# Fitting a minibinder to a GntR family regulator

Exposed hydrophobic side chains surrounded by charges pose a chemical problem: a binder has to cover the nonpolar surface without stranding the charged groups beside it. This largely helical site on a DNA-binding GntR family transcriptional regulator from Actinomycetes presented such a mixture, with phenylalanine and valine close to arginines and carboxylates.

Target sequence: MRVRTRSPEEILEIYEARIALEATAAAGAAQRRSDFDLVRLARVHKSMIATASSDPAAMAEANRAVHEAIWAASHNGTIVDLLTRLNNHLTRYPQTTLSAPGRWDEAIAEHAEIIDAIGGRDADRAYGLAREHMTKARELRLRIYADTPDA

Starting minibinder, 81 residues: SPNMSLKEFKDLGINILVYAGNRGYTVEELRKVFEEILKELEEFKEEKKRAGKPISEEDFQGTAEDLKETFEDLVELVKKR

All structures were models, and every effect on binding was predicted from them rather than measured. Each candidate carried one swap in the binder and was compared with the baseline, the best design up to that point.

## 1. Leu74Arg

Leu74, in the binder's third helix, rested against target Phe36 and Val39. Arginine was strongly disfavored by the calculation. No reliable binding arrangement emerged, probably because a charged group suited this hydrophobic patch poorly.

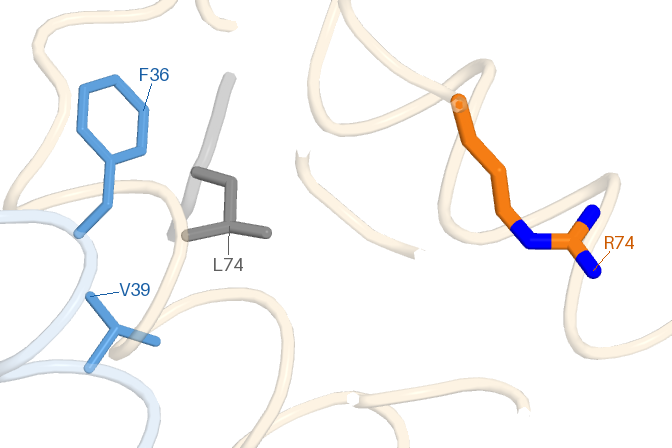
Leu74Arg overlaid on the baseline pose near target Phe36 and Val39, with the old side chain gray, the new one orange and target residues blue. These views use one predicted model apiece and draw its polar contacts as dashes; the description keeps to bonds found in a majority of the models.

## 2. Asp73Glu

Asp73, also in helix 3, touched target Val39 and formed a salt bridge with target Arg43. Glutamate was predicted to strengthen binding and joined the baseline. Both contacts persisted, and binder Ile14 gained packing against that arginine. The extra methylene may have allowed a more comfortable fit.

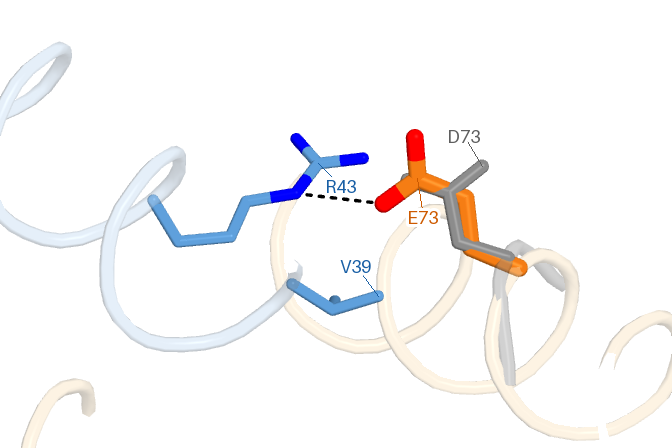
Asp73Glu beside target Val39 and Arg43.

## 3. Asp11Tyr

In the binder's first helix, Asp11 only grazed target Val44 and Ala65. The tyrosine candidate underperformed badly in silico. It could not be placed with confidence, leaving no contacts to explain the result on this baseline.

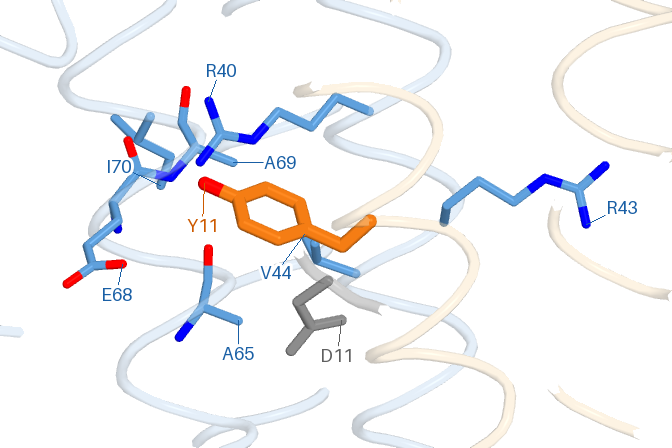
Asp11Tyr superimposed on the baseline pose, with target residues including Arg43, Val44 and Ala65.

## 4. Gly21Val

Gly21 in helix 1 made only marginal contact with target Phe36. Valine was expected to reduce affinity, although it packed against the ring and binder Asn22 reached target His75. Its branched side chain may have been awkward in a helix with limited room.

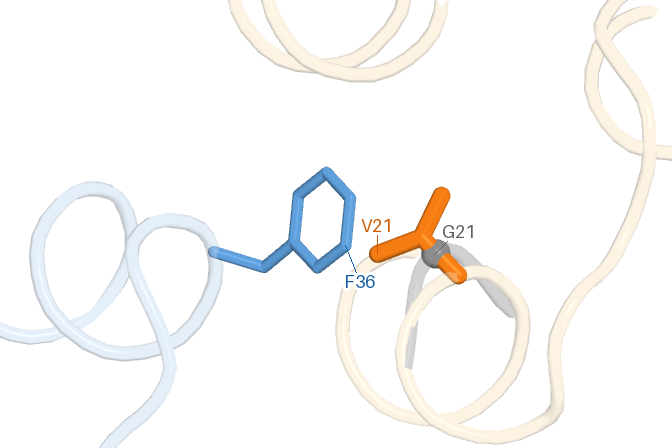
Gly21Val next to target Phe36.

## 5. Val18Phe

Val18 in helix 1 lay against target Phe36 and Arg40. Phenylalanine was predicted to weaken binding greatly. The ring additionally reached target Val39 and Arg43, but contacts shifted elsewhere, and binder Ser5 lost its hydrogen bond to target Glu61. The added bulk probably displaced the helix.

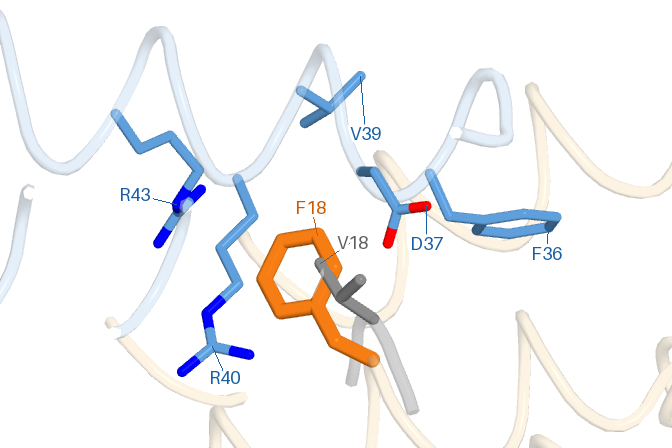
Val18Phe among target Phe36, Asp37, Val39, Arg40 and Arg43.

## 6. Gly21Trp

Tryptophan replaced binder Gly21, which scarcely met target Phe36. The calculation heavily disfavored this swap and gave no dependable pose. Together with the valine result, this suggested little space for a large side chain.

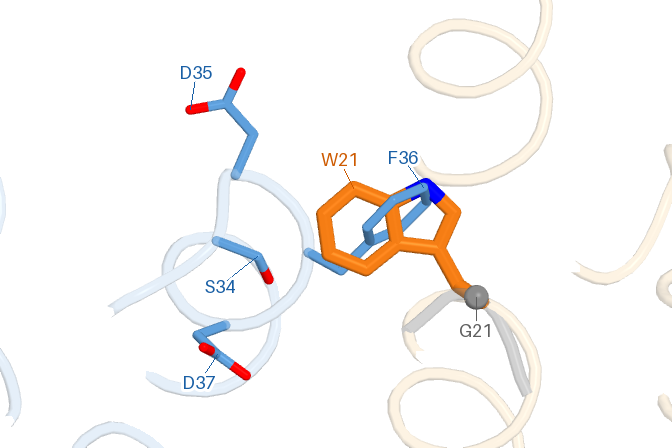
Gly21Trp laid over the baseline pose near target Ser34, Asp35, Phe36 and Asp37.

## 7. Asn22Glu

Asn22 in helix 1 hydrogen-bonded to target Ser34 and Asp37. Glutamate was predicted to be harmful. It kept the serine bond and touched target Phe36, but lost the aspartate bond, while binder Glu8, Ile14 and Asn15 lost packing. Facing a carboxylate with negative charge instead of an amide donor was the likely cost.

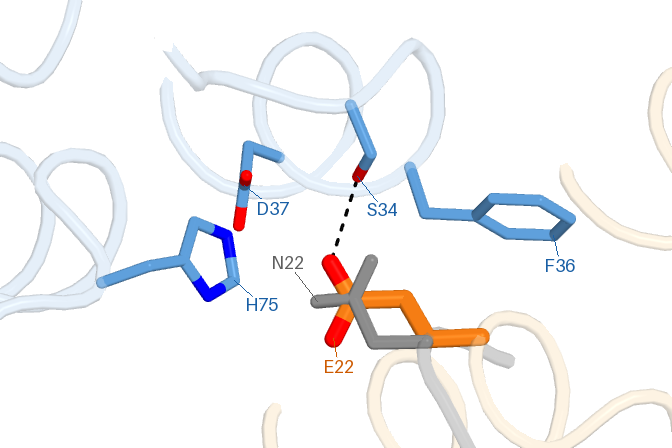
Asn22Glu with target Ser34, Phe36, Asp37 and His75.

## 8. Thr70Asn

From helix 3, Thr70 made a hydrogen bond to target Arg43. A large loss of affinity was expected with asparagine. It hardly reached the arginine, which traded its salt bridges with binder Glu69 and Glu73 for one with binder Asp11. Threonine may therefore have positioned the arginine for several partners at once.

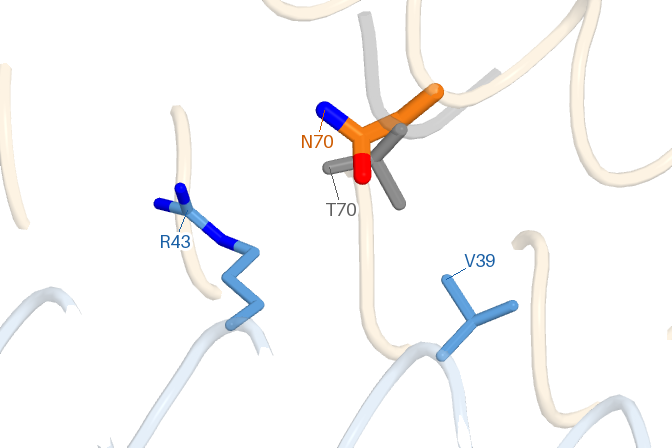
Thr70Asn near target Val39 and Arg43.

## 9. Val18Trp

This candidate put tryptophan at binder Val18, against target Phe36 and Arg40. In silico it severely underperformed the baseline. Its placement was uncertain, but as with phenylalanine, the ring seemed too large for a space that suited valine.

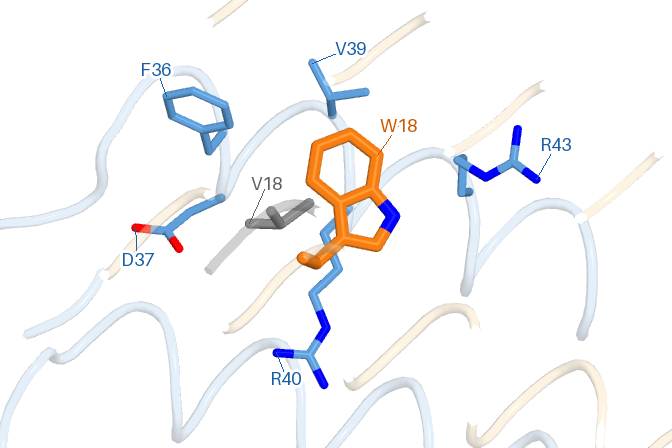
Val18Trp overlaid on the baseline pose, with target residues including Phe36 and Arg40.

## 10. Tyr19Asp

Tyr19 in helix 1 had no consistent contact with the target. Aspartate was favored by the calculation and carried forward. It formed a salt bridge with target Arg40, which apparently outweighed some lost packing by binder Ile14 and Asn15. A previously idle position now supplied a complementary charge.

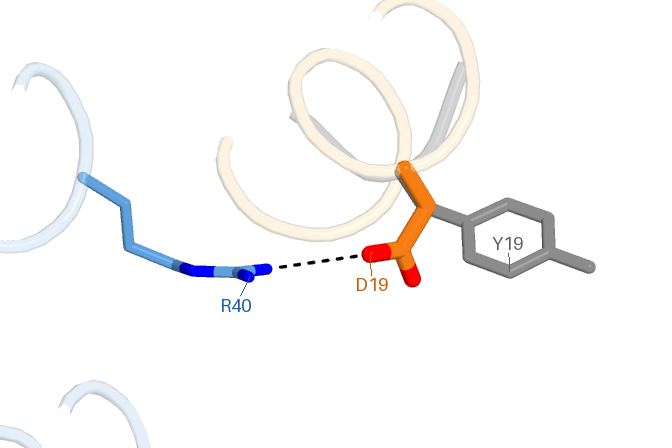
Tyr19Asp beside target Arg40.

## 11. Ile14Lys

On this baseline, Ile14 in helix 1 lightly brushed target Arg40 and Arg43. Lysine was predicted to be very harmful. It lay against target Arg43, bringing two positive charges together, so repulsion was the probable cause.

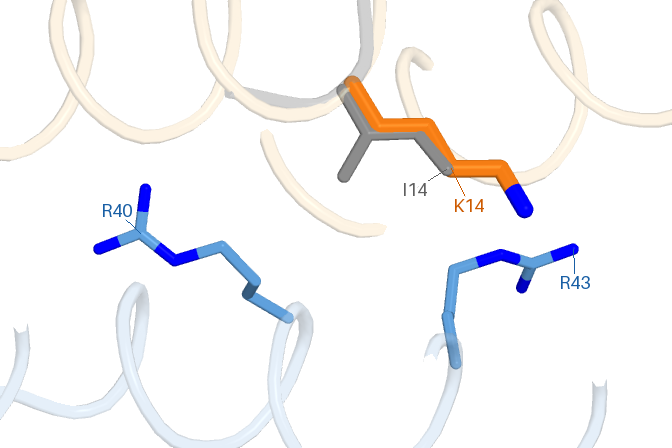
Ile14Lys with target Arg40 and Arg43.

## 12. Asn22Glu

Glutamate again replaced binder Asn22, the hydrogen-bond partner of target Ser34 and Asp37, now with binder Asp19 present. The swap was predicted to weaken binding. It retained the serine bond and met target Phe36, but again sat close to the aspartate, supporting charge repulsion as the explanation.

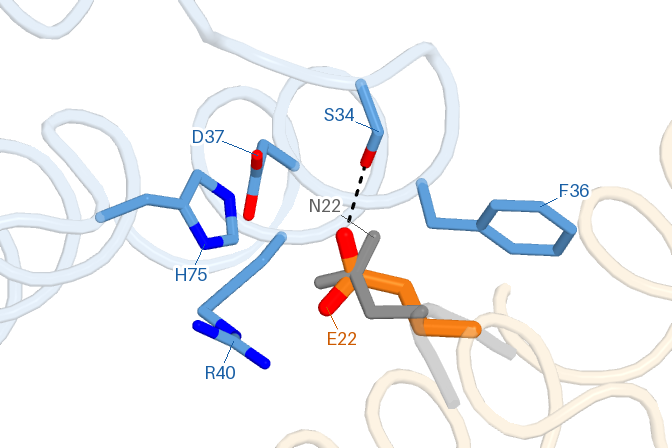
Asn22Glu amid target Ser34, Phe36, Asp37, Arg40 and His75.

## 13. Asp11Tyr

Binder Asp11 now sat near the similarly charged target Glu61, and tyrosine was tried again. This candidate outperformed the baseline in silico and replaced it. The ring nestled against target Val44, Ser47, Glu61, Ala62 and Ala65. Binder Tyr11 and Lys10 both hydrogen-bonded to target Ser47, and binder Lys7 touched target Ala58.

Broad packing plausibly took the place of repulsion. Only Tyr19Asp separated this design from candidate 3, so its salt bridge may have settled helix 1 into a position that accommodated the ring.

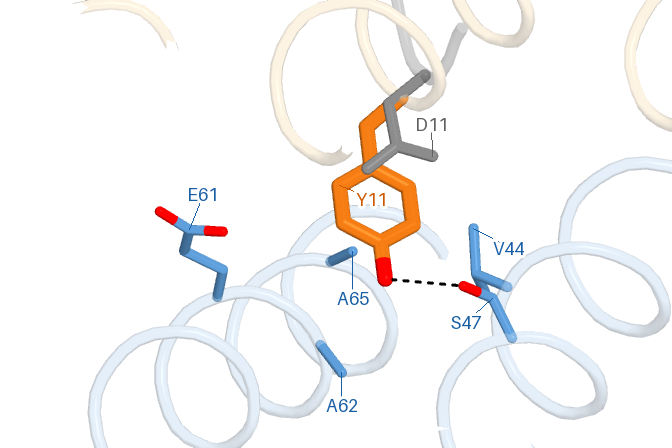
Asp11Tyr among target Val44, Ser47, Glu61, Ala62 and Ala65.

## 14. Glu8Asn

Glu8 in helix 1 leaned on target Glu61 despite their like charges. Asparagine was predicted to be harmless but offered no clear gain and was not kept. It maintained packing and added a hydrogen bond to that glutamate, perhaps worth little in competition with water.

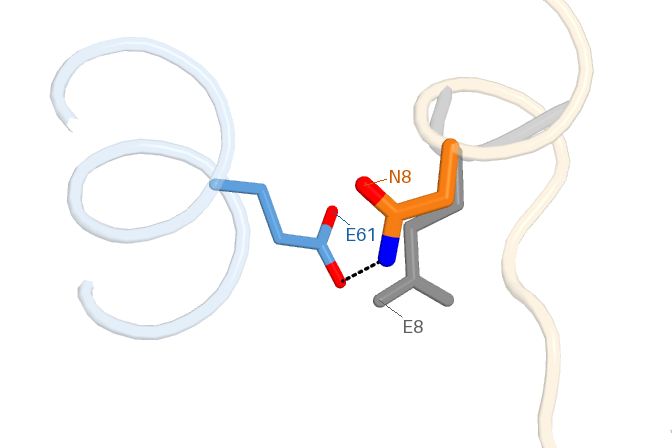
Glu8Asn next to target Glu61.

## 15. Glu69Tyr

Glu69 in helix 3 formed a salt bridge with target Arg43. Tyrosine was expected to reduce affinity sharply. No trustworthy complex was obtained, though losing the charge pair was a plausible cause.

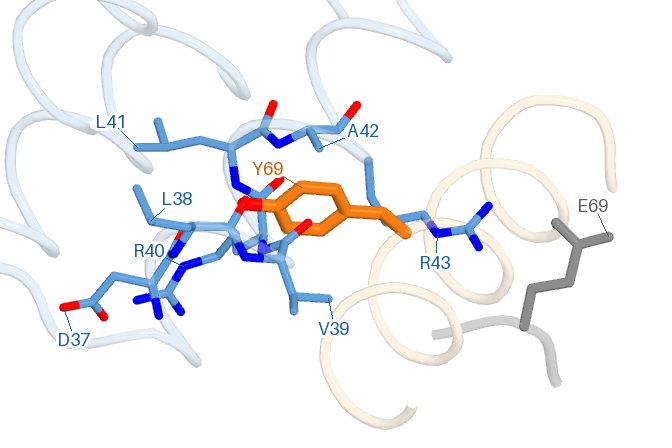
Glu69Tyr superimposed on the baseline pose near target residues Asp37 through Arg43.

## 16. Gly21Ala

Alanine added a methyl group at binder Gly21, on the fringe of target Phe36. Predicted binding was essentially unchanged, and glycine stayed. Binder Ala21 and Asn22 both packed against the ring, while binder Thr70 lost its hydrogen bond to target Arg43. There appeared to be room for a methyl, but no net benefit.

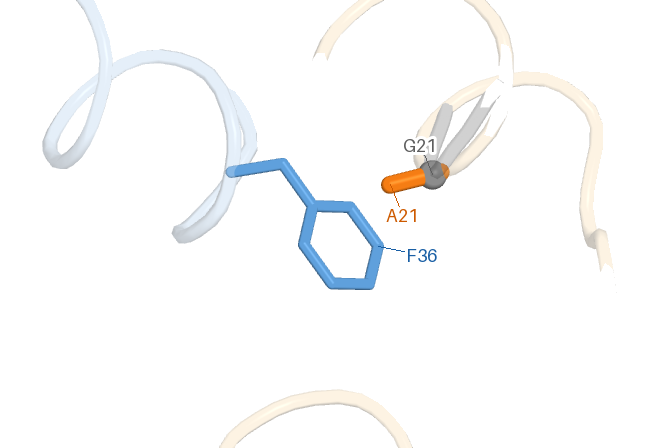
Gly21Ala beside target Phe36.

## 17. Phe71Tyr

Phe71 in helix 3 made no lasting target contact. The calculation neither favored nor disfavored tyrosine, so the baseline stood. The new residue also stayed clear of the target, presumably leaving its hydroxyl nothing to contribute.

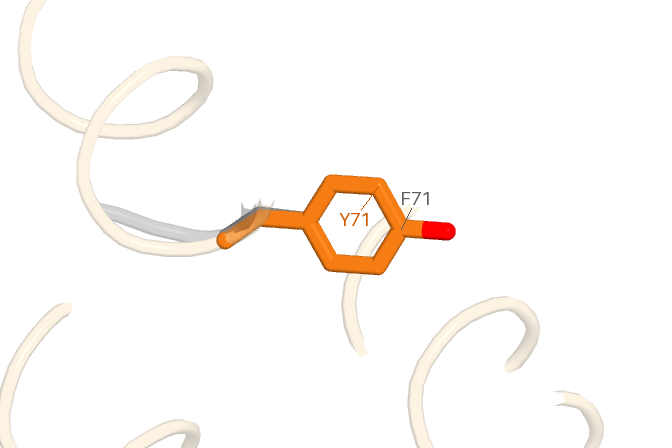
Phe71Tyr, with no target residue near enough to draw.

## 18. Glu73Leu

Binder Glu73 touched target Val39 and paired with the charge of target Arg43. Leucine performed about equally in silico and was not adopted. It preserved the valine contact without the salt bridge, while binder Thr70 gained packing on the arginine and binder Arg81 lost contact with target Phe36. Reach and packing may have mattered more here than charge.

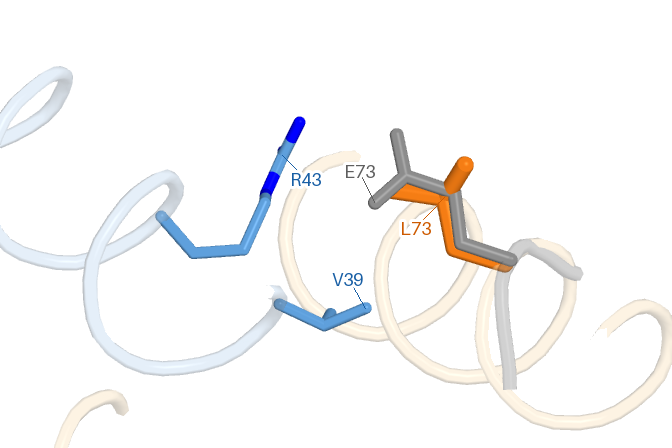
Glu73Leu near target Val39 and Arg43.

## The resulting design

The best design combined Asp11Tyr/Tyr19Asp/Asp73Glu. It far outperformed the start in silico, and its interface was modelled with confidence.

Final sequence: SPNMSLKEFKYLGINILVDAGNRGYTVEELRKVFEEILKELEEFKEEKKRAGKPISEEDFQGTAEDLKETFEELVELVKKR

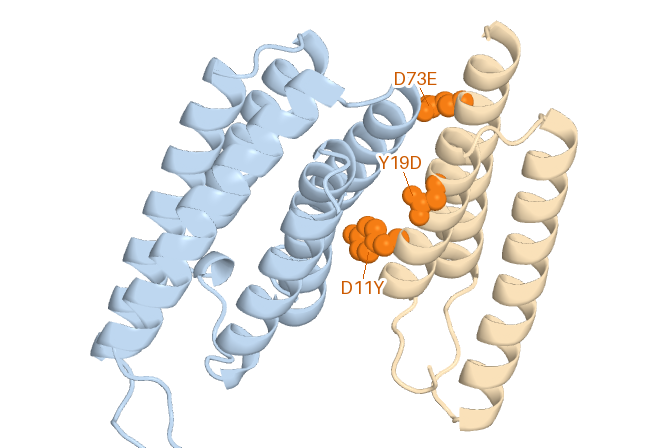
The whole final complex, with the target pale blue, the binder pale orange and the Asp11Tyr/Tyr19Asp/Asp73Glu side chains as orange spheres.

## What this target wants from a binder

The predictions favored hydrophobic cover for the target's Phe36 and Val39 patch, supplied by a compact binder Val18 together with Leu74, Leu77 and Val78. Around it they favored matched polar partners: binder Asn15 and Asp19 for target Arg40, binder Glu69 and Thr70 for target Arg43, and the amide of binder Asn22 for target Ser34 and Asp37. Binder position 73 accepted either glutamate or leucine. Tyrosine at binder position 11 extended the interface toward target Ser47 and Ala62, but was favored only with binder Asp19 present.

The binder changes to avoid, according to the calculations, were positive charge at 14 or 74, negative charge at 22, aromatic bulk at 18, side chains larger than alanine at 21, and swaps at 69 or 70 that gave up their polar contacts with target Arg43.